# Redesigning a Helical Minibinder Against a Bacillaceae Acylphosphatase

Target, an acylphosphatase from Bacillaceae (possibly one domain of it): MKRLHVIVHGRVQGVGFRYYAQHEALKWDLTGWVKNNEDGTVELEAQGHEERIHLFIDKIRQGSPFSKVTHLDIQSIDPIPNEKTFRIIY

Starting binder, a 65-residue minibinder: MEELIKRLKKLLKYYEKNGYFSDKQNYEFAEAYMKLKKIKIKSKEAKKIIKKAKKLYKKIIKKLQ

Backbone model:
Amino acid sequence: MKRLHVIVHGRVQGVGFRYYAQHEALKWDLTGWVKNNEDGTVELEAQGHEERIHLFIDKIRQGSPFSKVTHLDIQSIDPIPNEKTFRIIY
Amino acid sequence: MEELIKRLKKLLKYYEKNGYFSDKQNYEFAEAYMKLKKIKIKSKEAKKIIKKAKKLYKKIIKKLQ
Repeated sequence: MKRLHVIVHGRVQGVGFRYYAQHEALKWDLTGWVKNNEDGTVELEAQGHEERIHLFIDKIRQGSPFSKVTHLDIQSIDPIPNEKTFRIIY
Repeated sequence: MEELIKRLKKLLKYYEKNGYFSDKQNYEFAEAYMKLKKIKIKSKEAKKIIKKAKKLYKKIIKKLQ
């Protein structure tokens, strides 16, 4: 069980990115959350099996159709027990 | 296939009237368009809607640049 904290840079707000991230996270059975930051970045935490997190990160780096991801700041953090969902924080 | 056509028709009509999509609608439009394009055997109506959706997709991309 692994958990990542990620800051997504680029043209990533207002283009459907959080919904894309949620869809991809659920596809790989990941839990966590995603939100828009006031500075224009997207912030997320994703938790699950290491292989599936890597597949998810590949999709985040690729970005949604209307987005342009320029880079990711990725940090490993401690897992959270009993997390069941991947939610969008508004 | 018919559900994707219905979704795209609704989204195209919305954009024609309003001139923009919400964050969620941007996701829904892109998803439905990409899924419909991937279907191997397309009805006449699907081909027509894909052509309209392609025009809008390019317009949105250009607007974001």

Acylphosphatases are small enzymes that hydrolyse acyl phosphates. The site considered here combines a loop containing the target's Arg11, Gly14, Val15 and Gly16, the helix that follows it (Phe17, Arg18, Tyr19, Tyr20 and His23), and a second loop that presents Pro65 and Phe66. It therefore offers a positive charge, exposed backbone and a good deal of aromatic surface.

The binder meets this site with its second and third helices. On helix 2, Asp23 forms a salt bridge with the target's Arg18 and hydrogen-bonds through its side chain to the backbone of Val15 and Gly16. Tyr27 lies against the target's Gly16, Tyr19, Tyr20 and His23, while Phe29 and Ala30 face the Pro65–Phe66 loop. On helix 3, Tyr57, Ile60, Ile61 and Leu64 all contact the target's Phe66.

The structures are predicted, and the verdicts on binding come from a model that scores those predicted interfaces; nothing here is measured. Each round modifies the incumbent, the best design so far, and a variant takes its place only if it is predicted to bind better. All replacements are in the binder.

## 1. A30S + E31L + M34S + L64Y

Three replacements fall on helix 2 and one on helix 3. Ala30 packs against the target's Pro65 and Phe66, Glu31 only grazes His23, and Met34 has no steady contact. Leu64 touches the target's Arg11, Val15 and Phe66, and its backbone hydrogen-bonds to Arg11.

The variant underperforms the incumbent in silico by a wide margin, and the starting design stays. The binder shifts in its predicted pose. Tyr64 now lies against the target's Gln13 and Gly14, and Asp23 loses its hydrogen bonds to the backbone of Val15 and Gly16. Tyrosine's larger, more polar side chain may not fit where Leu64 sat, but the four replacements cannot be separated.

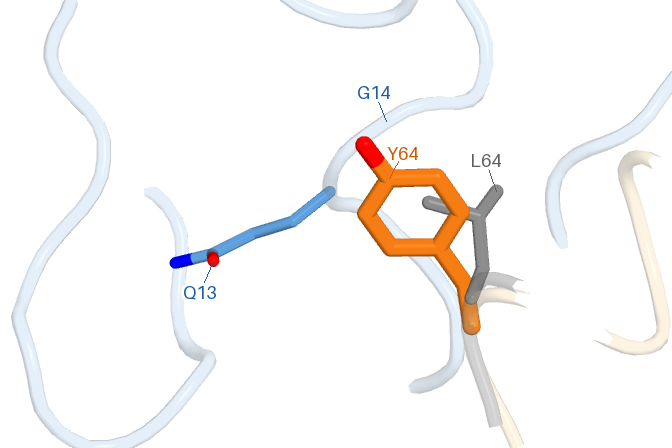
Close-up of L64Y, with the old binder laid onto the new pose: old side chain gray, new one orange, the target's Gln13 and Gly14 blue. In every panel, a dashed line is a polar contact in that particular model; the text goes by what most predictions agree on, which may be fewer bonds.

## 2. D23E + I61L + L64I + Q65L

Asp23 carries the salt bridge to the target's Arg18 and the hydrogen bonds to the loop backbone. Ile61 packs on Phe66, Leu64 spans Arg11, Val15 and Phe66, and Gln65 makes only slight contact with Arg11.

Predicted affinity falls, so the incumbent is unchanged. Glu23 keeps the salt bridge but hydrogen-bonds to the backbone of Gly16 alone. Leu61 contacts Phe66 only lightly, Ile64 no longer reaches Arg11, and the binder's Asn26 loses its hydrogen bond to Gly14. Glutamate has the same charge as aspartate but is longer, which may suit this close-set loop less well; the other replacements could contribute equally.

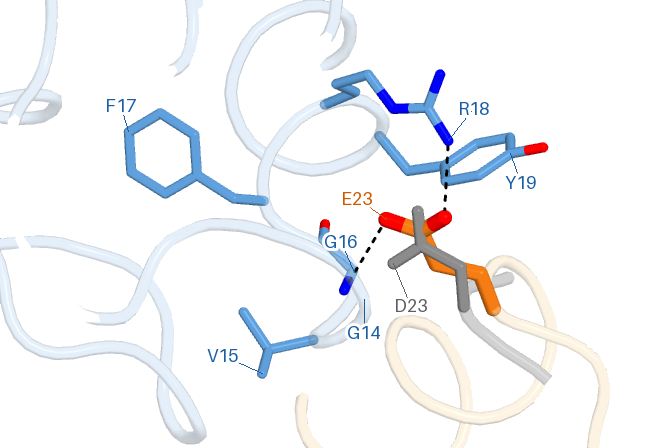
Close-up of D23E with the target's Gly14, Val15, Gly16, Phe17, Arg18 and Tyr19.

## 3. N26L + Y27K + Y57N + Q65E

Asn26 hydrogen-bonds through its side chain to the backbone of the target's Gly14 and packs on Val15 and Phe66. Tyr27 covers Gly16, Tyr19, Tyr20 and His23. Tyr57 rests on Pro65 and Phe66, and Gln65 lightly touches Arg11.

In silico, this variant trails the incumbent badly and is dropped. The model does not settle on a trustworthy placement for it, so there are no new contacts to interpret. A plausible cause is the loss of two aromatic side chains, at 27 and 57, from an aromatic-rich site, though the round does not isolate either.

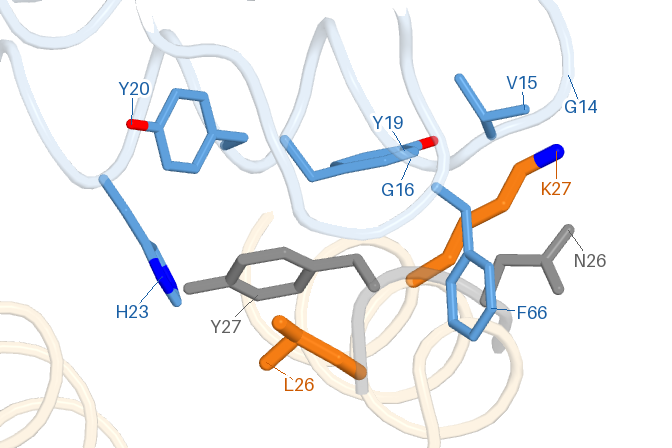
Close-up of Y27K and N26L with the target's Gly14, Val15, Gly16, Tyr19, Tyr20, His23 and Phe66.

## 4. Y57F

This single replacement removes the hydroxyl group from Tyr57, the helix 3 residue that packs on the target's Pro65 and Phe66.

The variant outperforms the incumbent in silico, and Phe57 is carried forward. It keeps both contacts, and the binder's Met34 now packs on Pro65 as well. The likely reason is that the ring is what matters against this nonpolar pair, and the hydroxyl group adds nothing useful there.

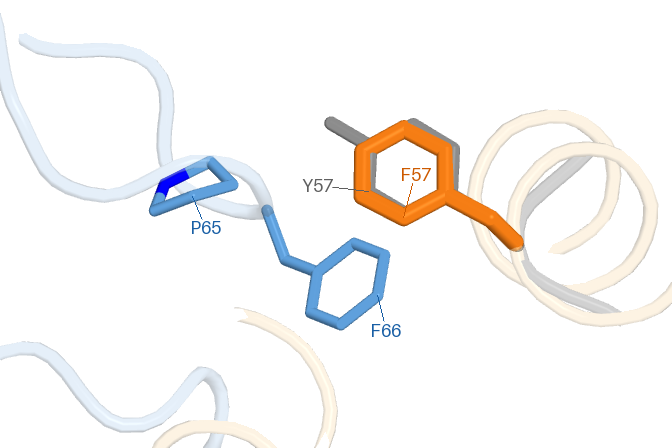
Close-up of Y57F with the target's Pro65 and Phe66.

## 5. K24Q + F57I + L64F

Lys24 packs on the target's Tyr19, the newly installed Phe57 on Pro65 and Phe66, and Leu64 on Arg11, Val15 and Phe66, with its backbone hydrogen bond to Arg11.

Predicted affinity is far lower than the incumbent's, which therefore stands. No reliable pose emerges, so the contacts cannot show which replacement does the damage. Exchanging the aromatic ring at 57 for a branched aliphatic chain is one candidate.

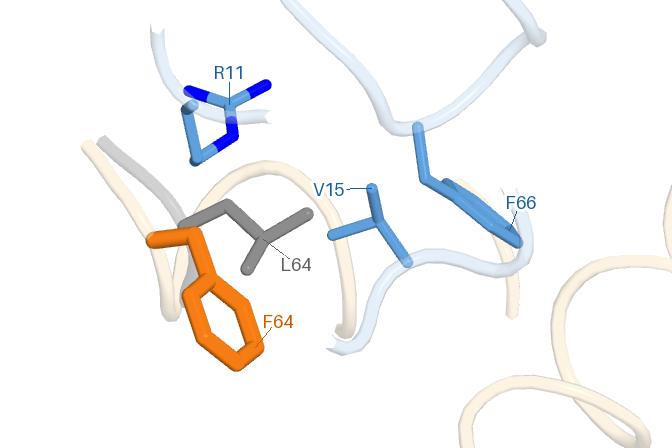
Close-up of L64F, the variant laid onto the earlier design's pose, with the target's Arg11, Val15 and Phe66.

## 6. E31M

Glu31 sits on helix 2 and makes only marginal contact with the target's His23. The replacement exchanges its negative charge for a flexible hydrophobic chain.

Predicted affinity is essentially level with the incumbent's, and Glu31 is retained. Met31 lightly touches Tyr20 as well as His23. With so little contact before or after, a small effect is unsurprising.

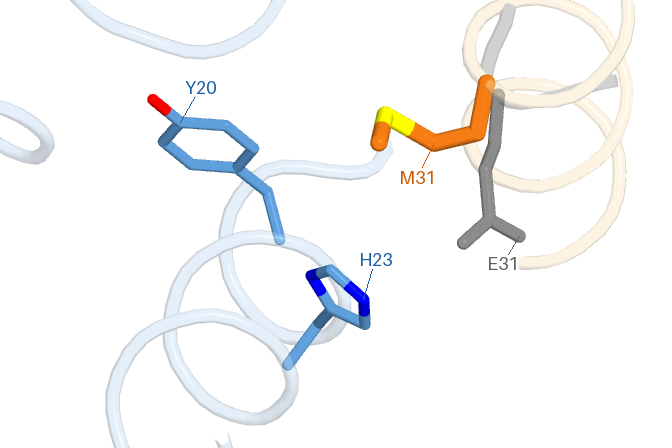
Close-up of E31M with the target's Tyr20 and His23.

## 7. D23T + F29M + A30M

Asp23 again brings its salt bridge to the target's Arg18 and its hydrogen bonds to the Val15 and Gly16 backbone. Phe29 packs on Phe66, and Ala30 on Pro65 and Phe66.

The result is a steep drop in predicted affinity, and the incumbent holds. The predicted complex is too uncertain to supply contacts. Threonine has no charge with which to pair with Arg18, which probably hurts, but the two methionines arrive at the same time and may share the blame.

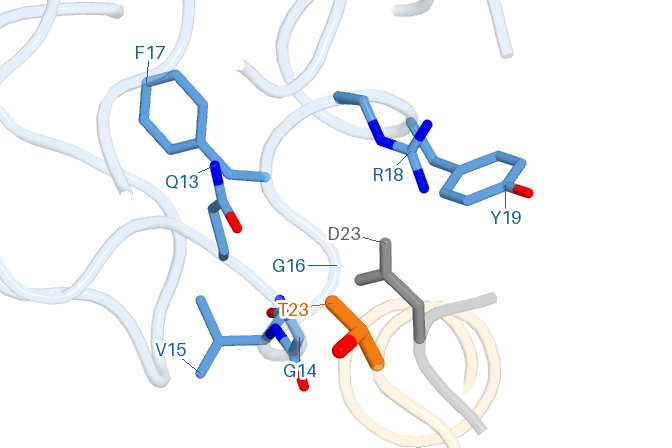
Close-up of D23T, the variant laid onto the earlier design's pose, with the target's Gln13, Gly14, Val15, Gly16, Phe17, Arg18 and Tyr19.

## 8. Y27V + E31L + L64Y

Tyr27 contacts the target's Gly16, Tyr19, Tyr20 and His23, Glu31 skims His23, and Leu64 packs on Arg11, Val15 and Phe66.

This combination underperforms the incumbent heavily in silico and is not kept. Once more the model gives no dependable pose. Valine is much smaller than tyrosine and could not cover the same surface at 27, but the change at 64 is an equally open explanation.

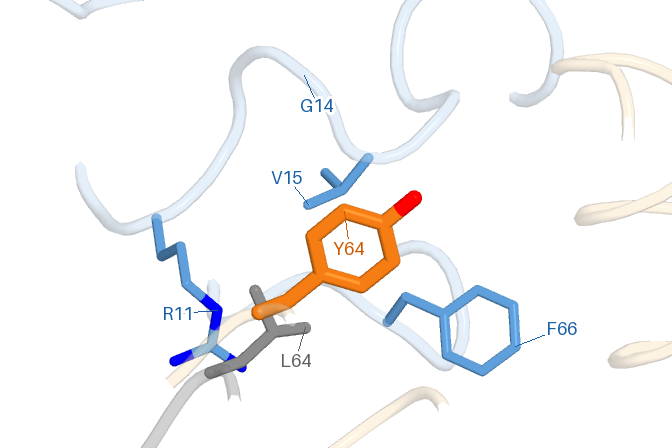
Close-up of L64Y with the target's Arg11, Gly14, Val15 and Phe66.

## 9. K24V + Y27R + F29Y + F57L

All four positions touch the target: Lys24 at Tyr19, Tyr27 at Gly16, Tyr19, Tyr20 and His23, Phe29 at Phe66, and Phe57 at Pro65 and Phe66.

Predicted affinity falls sharply, leaving the incumbent in place. The interface is not confidently predicted. Arg27 would bring a positive charge close to the target's Arg18, a likely penalty, although three other contact residues change with it.

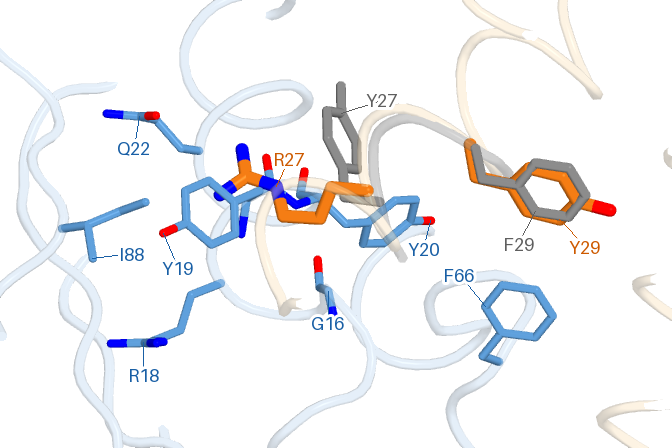
Close-up of Y27R and F29Y, the variant laid onto the earlier design's pose, with the target's Gly16, Arg18, Tyr19, Tyr20, Gln22, Phe66 and Ile88.

## 10. A30G

Ala30 packs its methyl group against the target's Pro65 and Phe66. Glycine removes that group and changes nothing else.

The variant is predicted to bind less well than the incumbent, so Ala30 stays. Gly30 makes only faint contact with the same two residues, and the lost hydrophobic contact probably accounts for the decline.

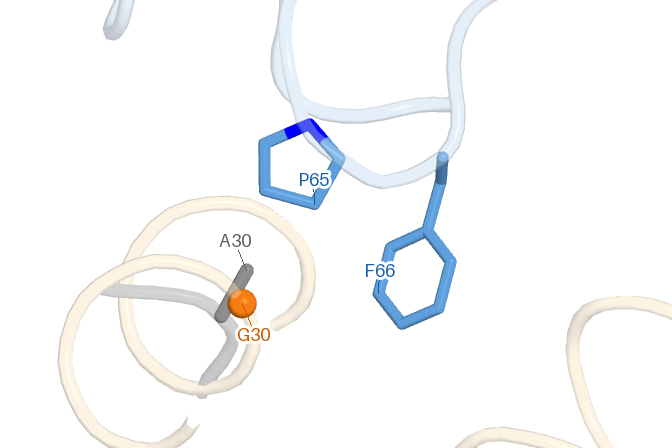
Close-up of A30G with the target's Pro65 and Phe66.

## 11. I61W

Ile61, on helix 3, packs on the target's Phe66. Tryptophan puts a much larger aromatic side chain in its place.

Predicted affinity is lower, and the incumbent keeps Ile61. Trp61 still packs on Phe66, so the listed contacts do not explain the loss; the extra bulk may simply be hard to accommodate.

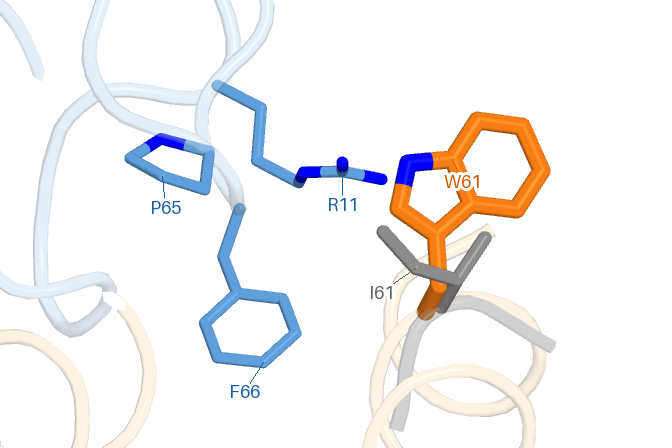
Close-up of I61W with the target's Arg11, Pro65 and Phe66.

## 12. K13D + N26M + M34Q

Lys13, on helix 1, has no steady contact with the target. Asn26 hydrogen-bonds to the backbone of Gly14 and packs on Val15 and Phe66, and Met34 packs on Pro65.

Predicted affinity rises, and all three replacements enter the incumbent. Met26 gives up the hydrogen bond but still packs on Val15 and Phe66, Gln34 stays on Pro65, and Asp13 remains clear of the target. Methionine's hydrophobic chain may suit Val15 and Phe66 better than asparagine does, but the gain belongs to the set.

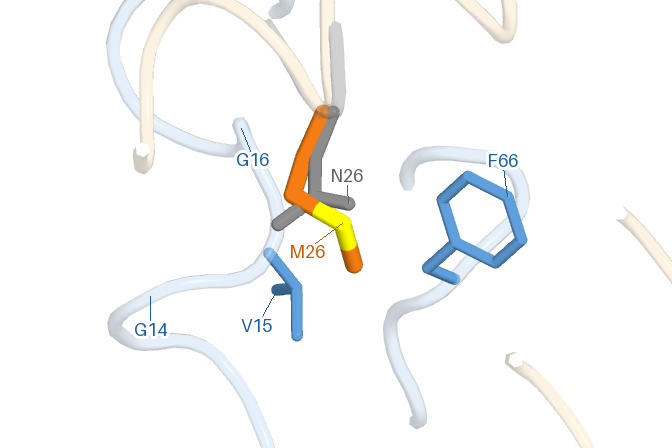
Close-up of N26M with the target's Gly14, Val15, Gly16 and Phe66.

## 13. K24Y + A30G + E31M + K58D

Lys24 packs on the target's Tyr19, Ala30 on Pro65 and Phe66, and Glu31 barely meets His23. Lys58, on helix 3, has no steady contact. A30G and E31M have each been tried alone, on an earlier incumbent.

The variant outperforms the incumbent in silico, and all four replacements are carried forward. Tyr24 still packs on Tyr19, and Gly30 is again only lightly in touch with Pro65 and Phe66. Met31 now packs on Tyr20 and Pro65, more firmly than it did alone. The small glycine may leave room for that, but the round cannot divide the gain.

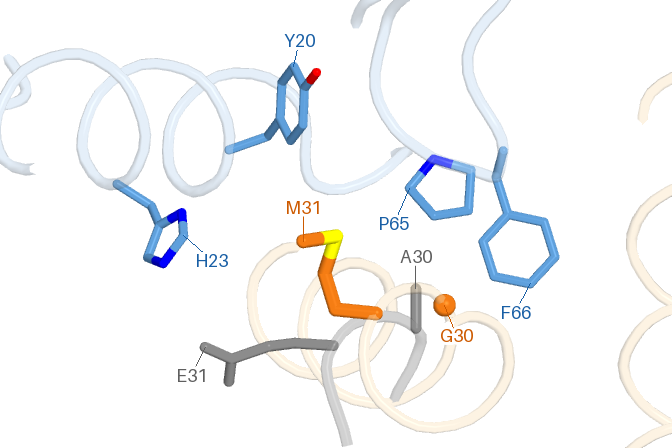
Close-up of A30G and E31M with the target's Tyr20, His23, Pro65 and Phe66.

## 14. Q34M + I61L + L64F

Gln34 packs on the target's Pro65, Ile61 on Phe66, and Leu64 on Arg11, Val15 and Phe66.

Against the incumbent, predicted affinity falls, and none of the three is adopted. Every replacement keeps its predecessor's contact partners, so the contacts offer no explanation. A poorer fit of the altered side-chain shapes is possible.

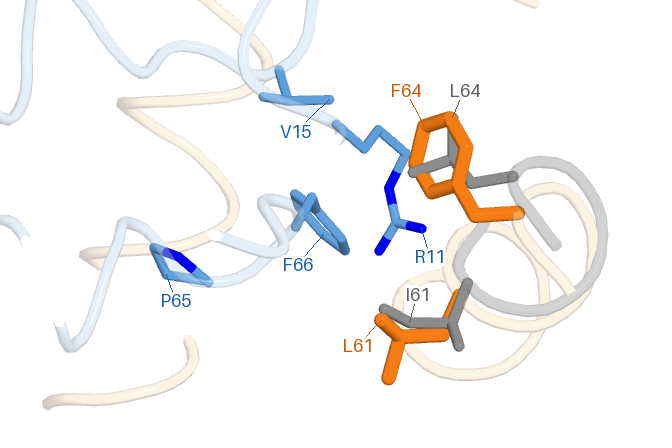
Close-up of L64F and I61L with the target's Arg11, Val15, Pro65 and Phe66.

## 15. M26N + G30A + M31E + I61L

Three of these replacements restore starting residues. Met26 packs on the target's Val15 and Phe66, Gly30 brushes Pro65 and Phe66, Met31 packs on Tyr20 and Pro65, and Ile61 packs on Phe66.

This variant underperforms the incumbent in silico and is set aside. Asn26 regains its hydrogen bond to Gly14 and Ala30 its packing on Pro65 and Phe66, yet neither rescues the design. Glu31 slips back to a slight contact with His23, and Leu61 stays on Phe66. Losing hydrophobic side chains at 26 and 31 may outweigh what is regained.

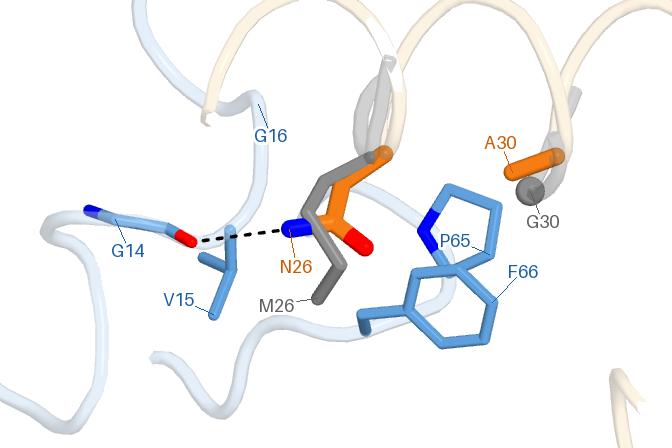
Close-up of M26N and G30A with the target's Gly14, Val15, Gly16, Pro65 and Phe66.

## 16. Y27F + M31F + F57Q + I61V

Tyr27 covers the target's Gly16, Tyr19, Tyr20 and His23, Met31 packs on Tyr20 and Pro65, Phe57 on Pro65 and Phe66, and Ile61 on Phe66.

Predicted affinity is lower than the incumbent's, which remains as it was. Phe27 retains all four of its predecessor's contacts and Val61 still meets Phe66, but Phe31 packs on His23 instead, and Gln57 loses Pro65. Polar glutamine is probably a poor match for that nonpolar loop, though its share of the loss is unknown.

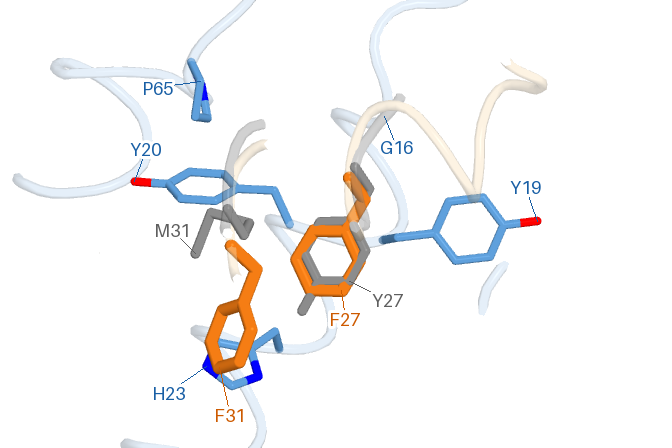
Close-up of Y27F and M31F with the target's Gly16, Tyr19, Tyr20, His23 and Pro65.

## The final design

The best design is the incumbent from round 13, which carries K13D + K24Y + N26M + A30G + E31M + M34Q + Y57F + K58D. Its predicted affinity is far higher than that of the starting binder, and its interface is predicted with confidence.

Final binder: MEELIKRLKKLLDYYEKNGYFSDYQMYEFGMAYQKLKKIKIKSKEAKKIIKKAKKLFDKIIKKLQ

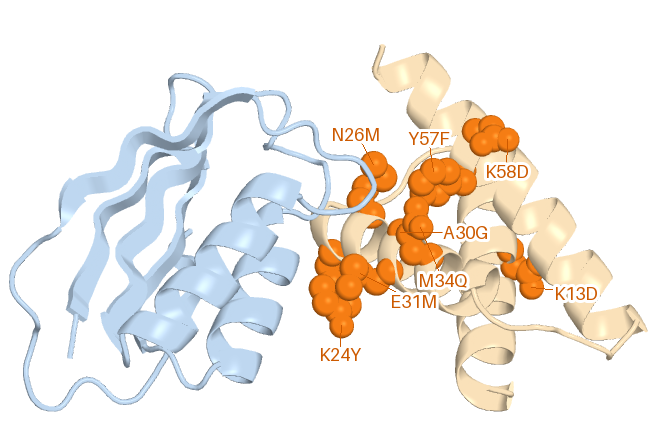
The whole final complex, target pale blue and binder pale orange, with the side chains that differ from the start as orange spheres.

## What this target wants from a binder

The predictions favor an aromatic residue at binder position 57, facing the target's Pro65 and Phe66. Phenylalanine beats tyrosine there in a clean test, and every round that puts asparagine, isoleucine, leucine or glutamine there does worse, always in company. Position 27 appears to want a broad aromatic side chain against Tyr19, Tyr20 and His23: rounds with lysine, valine or arginine fail badly, and one with phenylalanine loses less, but none isolates the position.

Asp23 is best kept for the target's Arg18 and the nearby loop backbone, since rounds with glutamate or threonine both lose. Phe29, Ile61 and Leu64 are also best left alone. Only tryptophan at 61 is tested singly, and it lowers predicted affinity; the rest of that evidence comes from combinations.

Methionine at 26 and 31, tyrosine at 24 and glutamine at 34 all belong to winning sets, but their separate contributions are unresolved, and methionine at 31 is neutral when first tried alone. Glycine at 30 depends on context, harmful alone yet part of a later gain. The aspartates at 13 and 58 touch nothing on the target, so their value remains open.

What the predictions advise against is polar or small side chains where the binder meets the target's aromatic surface, added positive charge near Arg18, and extra bulk at position 61.